# Mutational analysis of a minibinder against a response regulator

The target was a response regulator, a member of the protein family that relays signals in two-component systems. The sequence studied may represent only one of its domains.

Target sequence: MEEAKDIKILVVEDESIIALNIKKKLKSFGYTVPALATTGEEAIKMAEITFPDLILMDVRLKGDMDGIQTAEEIRKHFDIPIIFLTAYSDDKVLERAKKTEPYGYIVKPFKANDLKSNIEIALYRFGMNKPVSDE

The site spanned helices and adjoining loops, where acidic side chains and accessible backbone groups lay among hydrophobic residues. The binder was a 63-residue miniprotein with two helices.

Starting binder sequence: SYFDKMSPARKEVHRKLNRATRRFRRAVRRARRQGPGATRFERRKLRLEIRRLREELRILAAQ

Predicted starting complex, target first:
Amino acid sequence: MEEAKDIKILVVEDESIIALNIKKKLKSFGYTVPALATTGEEAIKMAEITFPDLILMDVRLKGDMDGIQTAEEIRKHFDIPIIFLTAYSDDKVLERAKKTEPYGYIVKPFKANDLKSNIEIALYRFGMNKPVSDE
Amino acid sequence: SYFDKMSPARKEVHRKLNRATRRFRRAVRRARRQGPGATRFERRKLRLEIRRLREELRILAAQ
Repeated sequence: MEEAKDIKILVVEDESIIALNIKKKLKSFGYTVPALATTGEEAIKMAEITFPDLILMDVRLKGDMDGIQTAEEIRKHFDIPIIFLTAYSDDKVLERAKKTEPYGYIVKPFKANDLKSNIEIALYRFGMNKPVSDE
Repeated sequence: SYFDKMSPARKEVHRKLNRATRRFRRAVRRARRQGPGATRFERRKLRLEIRRLREELRILAAQ
């Protein structure tokens, strides 16, 4: 038996109010949020400590590393799907993000249903959820 | 980098988690091709192993 409660999603977002709102949405979908991170270094530490099933990664972060660099460092050591959160006006940043071949991109601001659908598709493609028709 | 400073104990747990996750994903893919019963016991076993290893990480991080 596989339960949504066992799915752990790390949220990496430099603005605390936005991160808490994302956490609330994820919990309403039945996911667990083991940590919130505001910098790339913090995100790497939390990924090591919690070993999440998926990471929501803002492309822009405080500190020396952006979300793309952070994702590249994490993927050297973990096989974890990453969905980028991005601002639509960052075309050059989006092209850099595409080269990492992420499991998805979500343009901010986003609706809860868009977040939910992107996560479900990413987890399915990665192989962490069984098919809906698994009966 | 942060990963270079990781203790041997944490590195070993991470190695096991990566391996268990890869095996779980393969079992899921086989079930999609062959039917949900094909790897049900293996998937359940691996899910429990991943849960245990995550708890081990939490304990090591608290030290």

Every outcome rests on scoring the interfaces of predicted structures; nothing was measured.

Initially, the binder's N-terminal loop lay against target Ile44, Lys45 and Glu48. Its first helix ran past target Phe51 and Phe78 toward Tyr124 and Met128, and its second returned past Asp6 and Asp53 to Ile49. In each round, a script mutated the best design so far, called the parent sequence, and the variant was compared with that parent.

## 1. L17W

With L17W, predicted binding was far weaker. Leu17, in the binder's first helix, had rested against target Phe51, whereas the tryptophan variant could not be placed with confidence. The indole may have been too bulky for this hydrophobic contact, and leucine was retained.

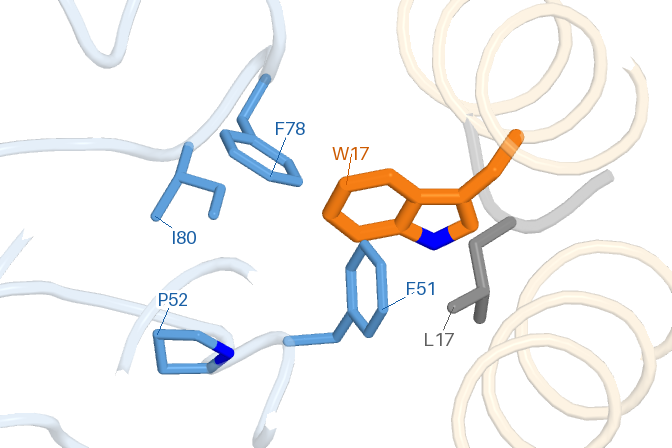
L17W beside target Phe51, Pro52, Phe78 and Ile80, with the old side chain in gray, the new one in orange and target residues in blue. Here and below, any dashes link polar atoms that lie close in one sampled model; the discussion ignores those that don't recur across predictions.

## 2. F24Y

F24Y ranked higher and became the parent sequence. Both rings lay against target Met128 from the first helix, so the added hydroxyl preserved the existing packing. The gain appeared on the second helix, where binder Arg47 formed salt bridges with target Asp6 and Asp53. These may account for the improvement, although the contacts did not show how tyrosine encouraged them.

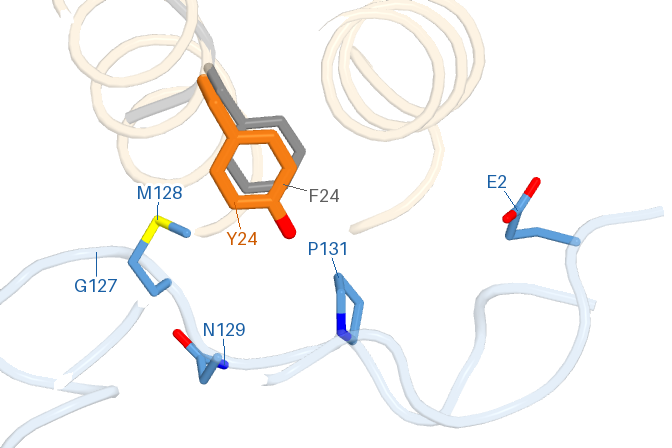
F24Y near target Glu2, Gly127, Met128 and Asn129.

## 3. R43M

R43M gave a poorer predicted binder and was dropped. Arg43, in the binder's second helix, had paired with target Asp134, but the uncharged methionine found no lasting partner. Binder Phe3, Met6 and His14 also lost contacts with target Glu48. New interactions around target Asp79 and Tyr103 apparently did not compensate.

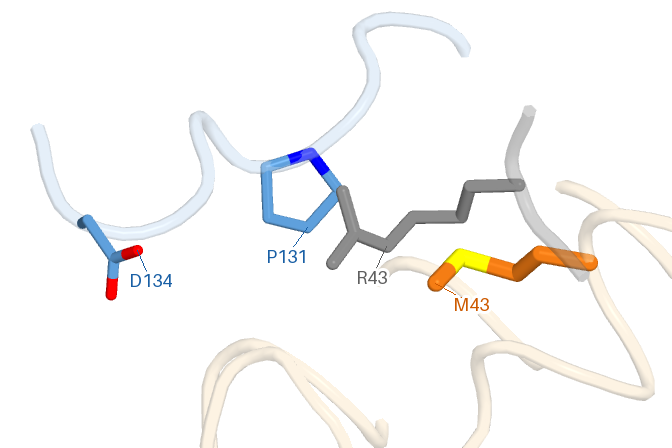
R43M with target Pro131 and Asp134.

## 4. R25L+R32F+L48Y

The combination R25L+R32F+L48Y ranked far lower and yielded no reliable complex. In the parent's first helix, Arg25 had formed a salt bridge with target Asp79 and a hydrogen bond to the Phe126 backbone, while Arg32 bonded to target Asn129 and the Tyr124 backbone. Leu48, in the second helix, had no steady partner. Leucine and phenylalanine side chains cannot supply those polar bonds, a plausible cause, but the mutations' individual effects were not separated.

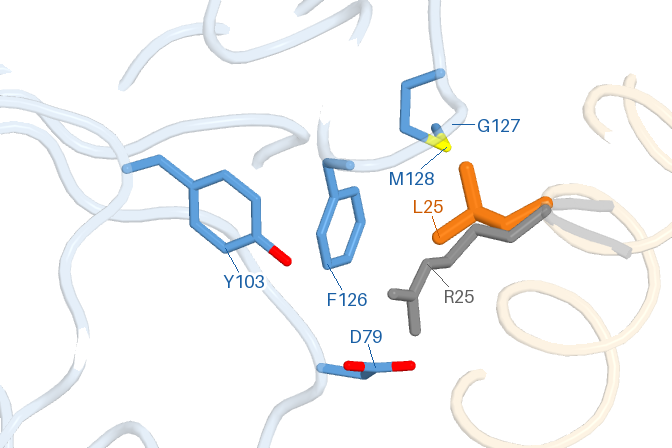
R25L, with the variant laid onto the parent's pose, near target Asp79, Tyr103, Phe126 and Gly127.

## 5. R10Y

By the model, R10Y made the design far less likely to bind. Arg10, early in the binder's first helix, had formed a salt bridge with target Glu48; with tyrosine, the binding arrangement became uncertain. A neutral ring cannot replace that charge pairing, which suggested that a positive side chain mattered here.

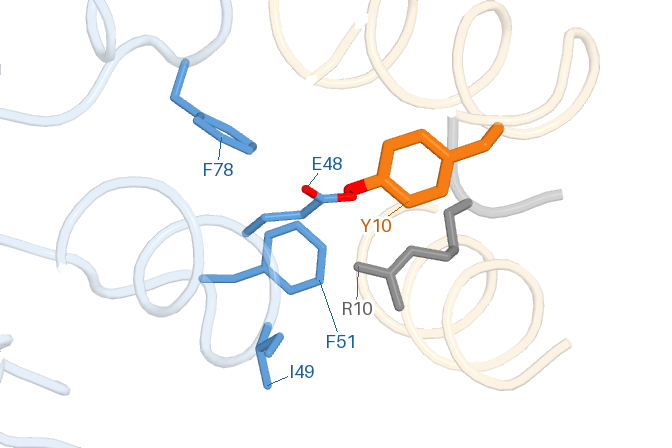
R10Y alongside target Glu48, Ile49, Phe51 and Phe78.

## 6. R32I

R32I alone produced a much poorer predicted binder, with no dependable placement. Binder Arg32 had lain against target Tyr124 while hydrogen bonding to its backbone and to Asn129. Isoleucine has neither the reach nor the donor groups for this role. Loss of the same arginine could therefore have contributed to the outcome of round 4.

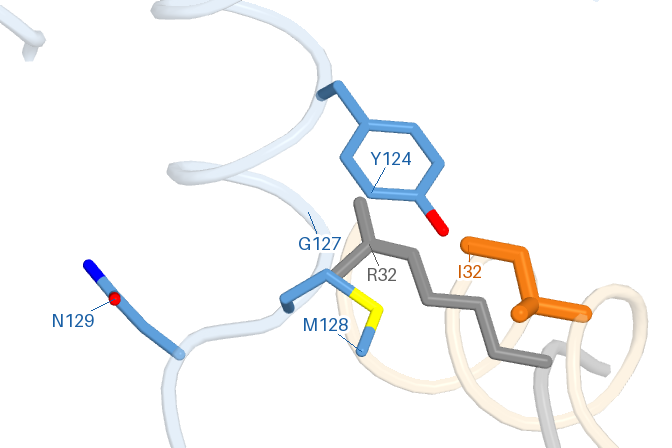
R32I near target Tyr124, Gly127, Met128 and Asn129.

## 7. L57D

Predicted binding was far weaker after L57D. Leu57, late in the binder's second helix, had only grazed target Glu48, Ile49 and Phe51, yet the aspartate variant had no convincing bound structure. Since there was little packing to lose, repulsion between the new carboxylate and target Glu48 was a likely explanation.

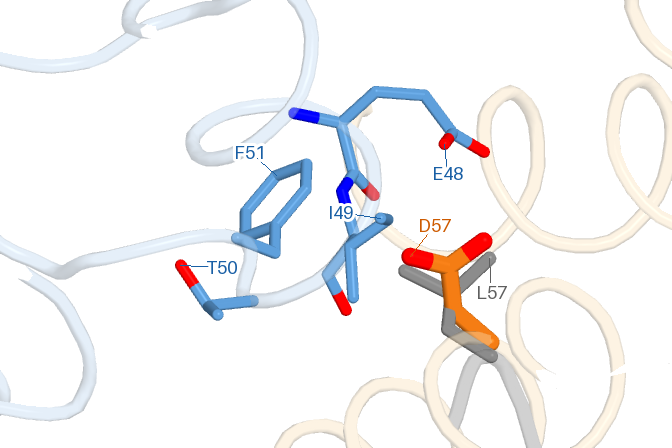
L57D, superimposed on the parent's pose, beside target Glu48, Ile49, Thr50 and Phe51.

## 8. Y24M

Y24M ranked lower, so tyrosine stayed. Methionine still touched target Met128, and binder Arg25 gained a hydrogen bond to target Tyr103. However, binder Arg47 lost its salt bridges to target Asp6 and Asp53, and binder Arg29 released the target's Phe126 backbone. Together with round 2, this suggested that tyrosine supported the surrounding polar network better than either methionine or phenylalanine.

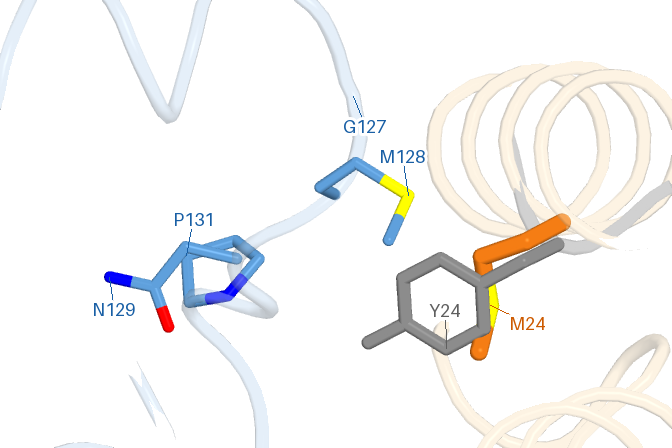
Y24M with target Gly127, Met128, Asn129 and Pro131.

## 9. L17E

The L17E variant was far less likely to bind, by the model. The contact between binder Leu17 and target Phe51 gave way to an uncertain complex. Burying a carboxylate against an aromatic ring is costly, so this position appeared sensitive to polarity as well as to the bulk introduced in round 1.

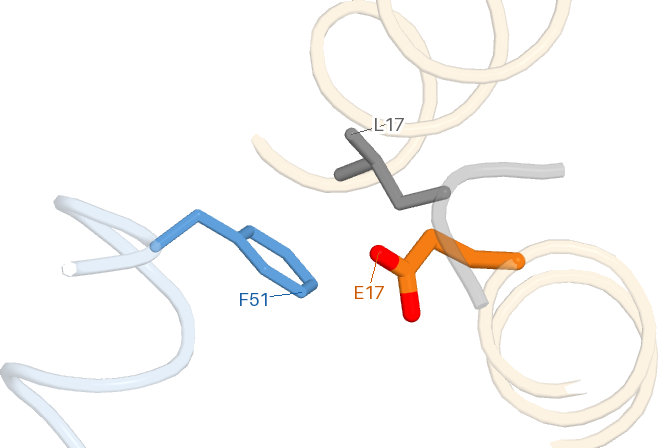
L17E next to target Phe51.

## 10. L17I+R32I+R47K

L17I+R32I+R47K ranked far below the parent sequence, and no trustworthy pose emerged. The mutations affected the binder's contacts with target Phe51 and Tyr124, along with Arg47's bonds to target Asp6 and Asp53. Because R32I had caused a large decline by itself, this round could not establish whether the conservative changes at positions 17 and 47 were tolerated.

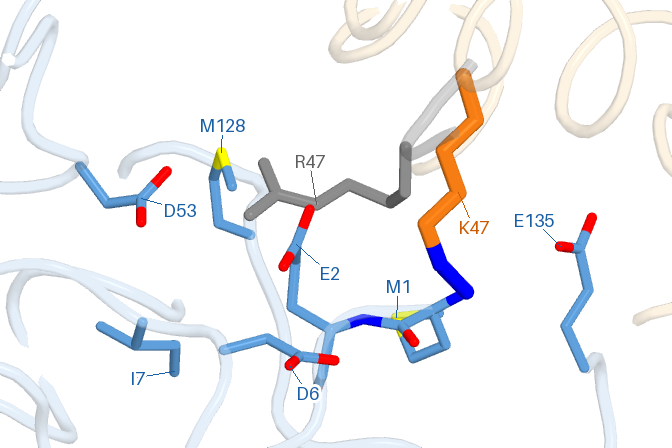
R47K among target residues including Asp6, Ile7, Asp53 and Met128.

## 11. L57K

L57K gave a better predicted binder and joined F24Y in the parent sequence. Where leucine had scarcely reached the target, lysine packed along Glu48, Ile49 and Phe51, forming a salt bridge with Glu48 and a hydrogen bond to its backbone. Binder His14 meanwhile exchanged its Glu48 contacts for a bond to the target's His77 backbone. The contrast with aspartate supported a preference for a long, positive side chain at position 57.

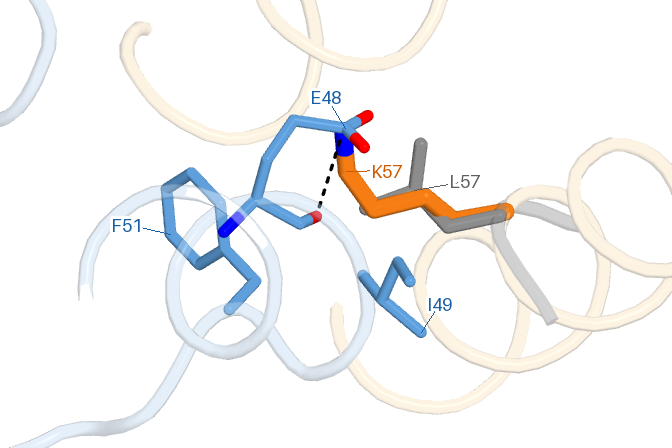
L57K beside target Glu48, Ile49 and Phe51.

## 12. Y2H+R29Y+R54L

With Y2H+R29Y+R54L, predicted binding was much weaker and the binder shifted on the target. Binder Tyr2 had contacted target Ile44, Lys45 and Glu48, and binder Arg29 the Phe126 backbone; neither replacement held a steady contact. In the second helix, Leu54 touched target Phe51 but lacked arginine's salt bridge to Asp53 and its backbone hydrogen bonds. Binder Phe3, Met6 and Arg10 also lost contacts with Glu48. The decline could not be assigned to one mutation.

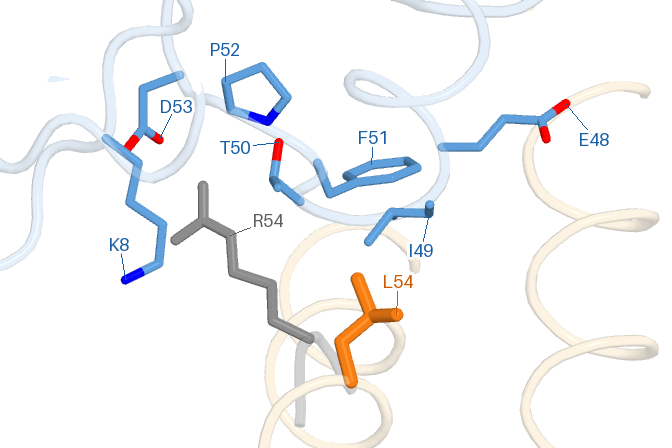
R54L near target residues including Lys8, Phe51, Pro52 and Asp53.

## 13. A20V

A20V ranked far lower. Ala20, in the binder's first helix, had no persistent target contact, yet the valine variant could not be positioned reliably. The contacts did not explain this result. A β-branched side chain might have destabilized the helix or crowded the binder's own core.

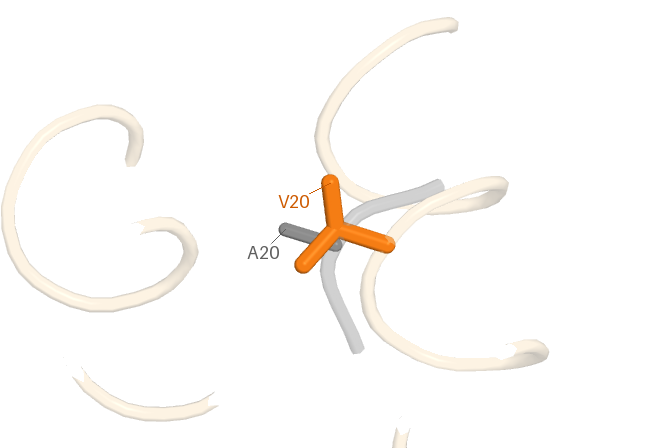
A20V, with no target residue close enough to be drawn.

## 14. Y2F+H14R+R40E

Y2F+H14R+R40E was a far poorer predicted binder. Binder Phe2 lacked tyrosine's hydrogen bond to target Glu48 and its packing against Ile44. In the first helix, Arg14 kept contact with target Phe78 but traded Phe51 and His77 for a salt bridge to Glu48, while Glu40 lost arginine's contact with target Glu135. Binder Arg10 no longer paired with Glu48, perhaps through competition with Arg14, although no single cause was isolated.

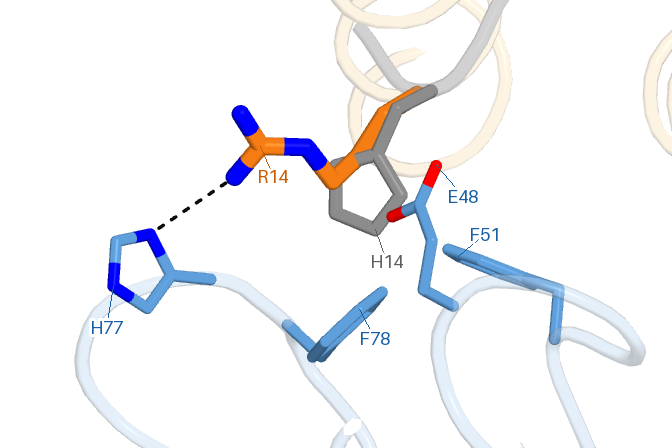
H14R with target Glu48, Phe51, His77 and Phe78.

## 15. Y24L+R44H+K57Y

The model judged Y24L+R44H+K57Y far less likely to bind and found no confident arrangement for it. The variant gave up both earlier gains: Tyr24 against target Met128, and Lys57 paired with target Glu48. Binder Arg44, in the second helix, had lacked a stable partner. The changes at positions 24 and 57 were thus the likelier causes, though R44H could not be excluded.

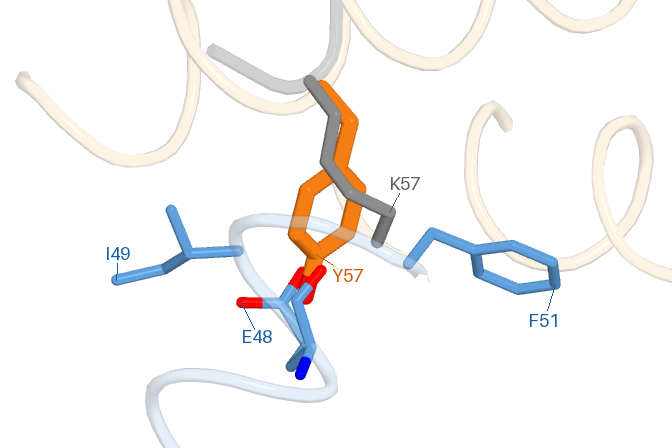
K57Y, overlaid on the parent's pose, near target Glu48, Ile49 and Phe51.

## 16. R10Q+R25L+R40E

Predicted binding fell sharply with R10Q+R25L+R40E, leaving the complex unresolved. Binder Arg10 had paired with target Glu48, Arg25 had engaged target Phe126 and Gly127, and Arg40 had touched target Glu135. Removing so much positive charge probably suited this acidic site poorly. The outcome agreed with round 5, but neither R25L nor R40E had been tested alone.

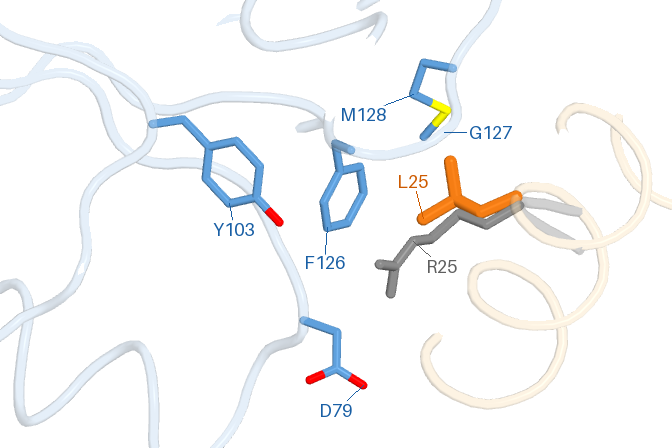
R25L, laid onto the parent's pose, beside target Asp79, Tyr103, Phe126 and Gly127.

## 17. T39A+R44I+E56I

T39A+R44I+E56I ranked higher, and all three mutations entered the parent sequence. Unlike arginine, binder Ile44 packed against the target's N-terminal Met1, Glu2 and Glu3. Binder Tyr24 gained a hydrogen bond to target Glu3, and binder Val28 met target Asn129. Positions 39, in the connecting loop, and 56, in the second helix, had no steady target contact before or after. Nonpolar packing by Ile44 was the most visible explanation, but the other mutations may have helped through the binder's fold.

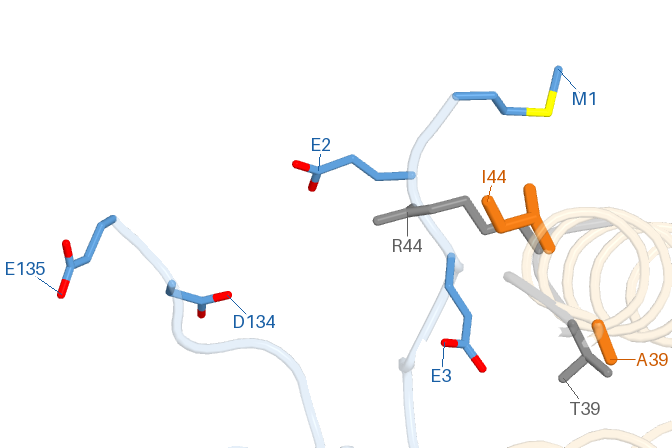
R44I and T39A with target Met1, Glu2, Glu3, Asp134 and Glu135.

## 18. Y2W

Y2W weakened predicted binding and was not kept. In the binder's N-terminal loop, tryptophan reached target Glu73, His77 and Phe78, but gave up tyrosine's contact with Lys45 and hydrogen bond to Glu48. Neighboring binder Phe3 lost its packing against target Ile44, Glu48 and Phe78. The larger ring appeared to gain its contacts at that neighbor's expense.

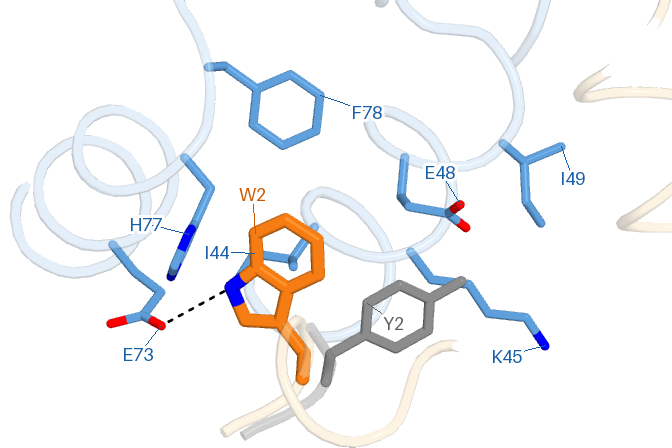
Y2W among target residues including Ile44, Glu48, Glu73, His77 and Phe78.

## The final design and the target's preferences

The best design came from round 17 and carried F24Y+T39A+R44I+E56I+L57K. It ranked far higher than the starting sequence, and its interface was predicted with confidence.

Final binder sequence: SYFDKMSPARKEVHRKLNRATRRYRRAVRRARRQGPGAARFERIKLRLEIRRLREIKRILAAQ

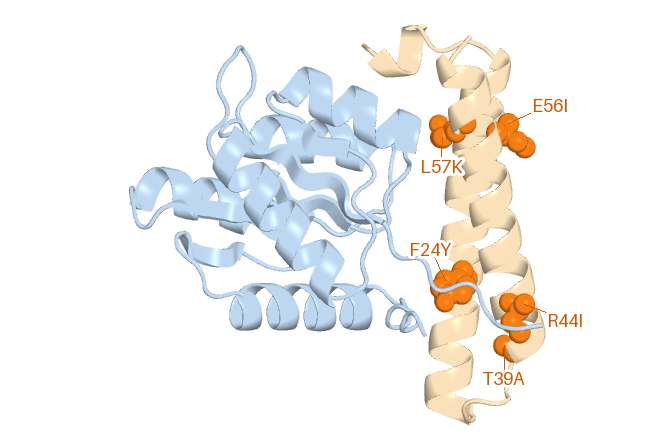
The final complex, with the target in pale blue, the binder in pale orange and side chains that differ from the start as orange spheres.

The predictions favored long, positive side chains facing the target's carboxylates and backbone. Binder Arg10 and Lys57 paired with target Glu48, Arg32 bonded to the Tyr124 and Met128 backbone, and Arg43 paired with Glu3 in the final complex. Single mutations supported each of these residue choices. Binder Arg25 engaged target Asp79, while Arg47 and Arg54 engaged Asp53, although these arginines were replaced only in combinations.

Among the packing positions, the predictions favored leucine at 17 against target Phe51, tyrosine at 24 against Met128, and tyrosine at 2, which left room for binder Phe3 on target Ile44 and Phe78. Isoleucine at 44 extended the interface to the target's N-terminus, with support only from a combined change.

The changes to avoid, by the model, were acidic residues at 17 or 57, tryptophan at 2 or 17, methionine at 24, and the uncharged replacements tried at 10, 32 and 43. Alanine was also strongly preferred to valine at 20, a reminder that a position without steady target contacts can still govern predicted binding.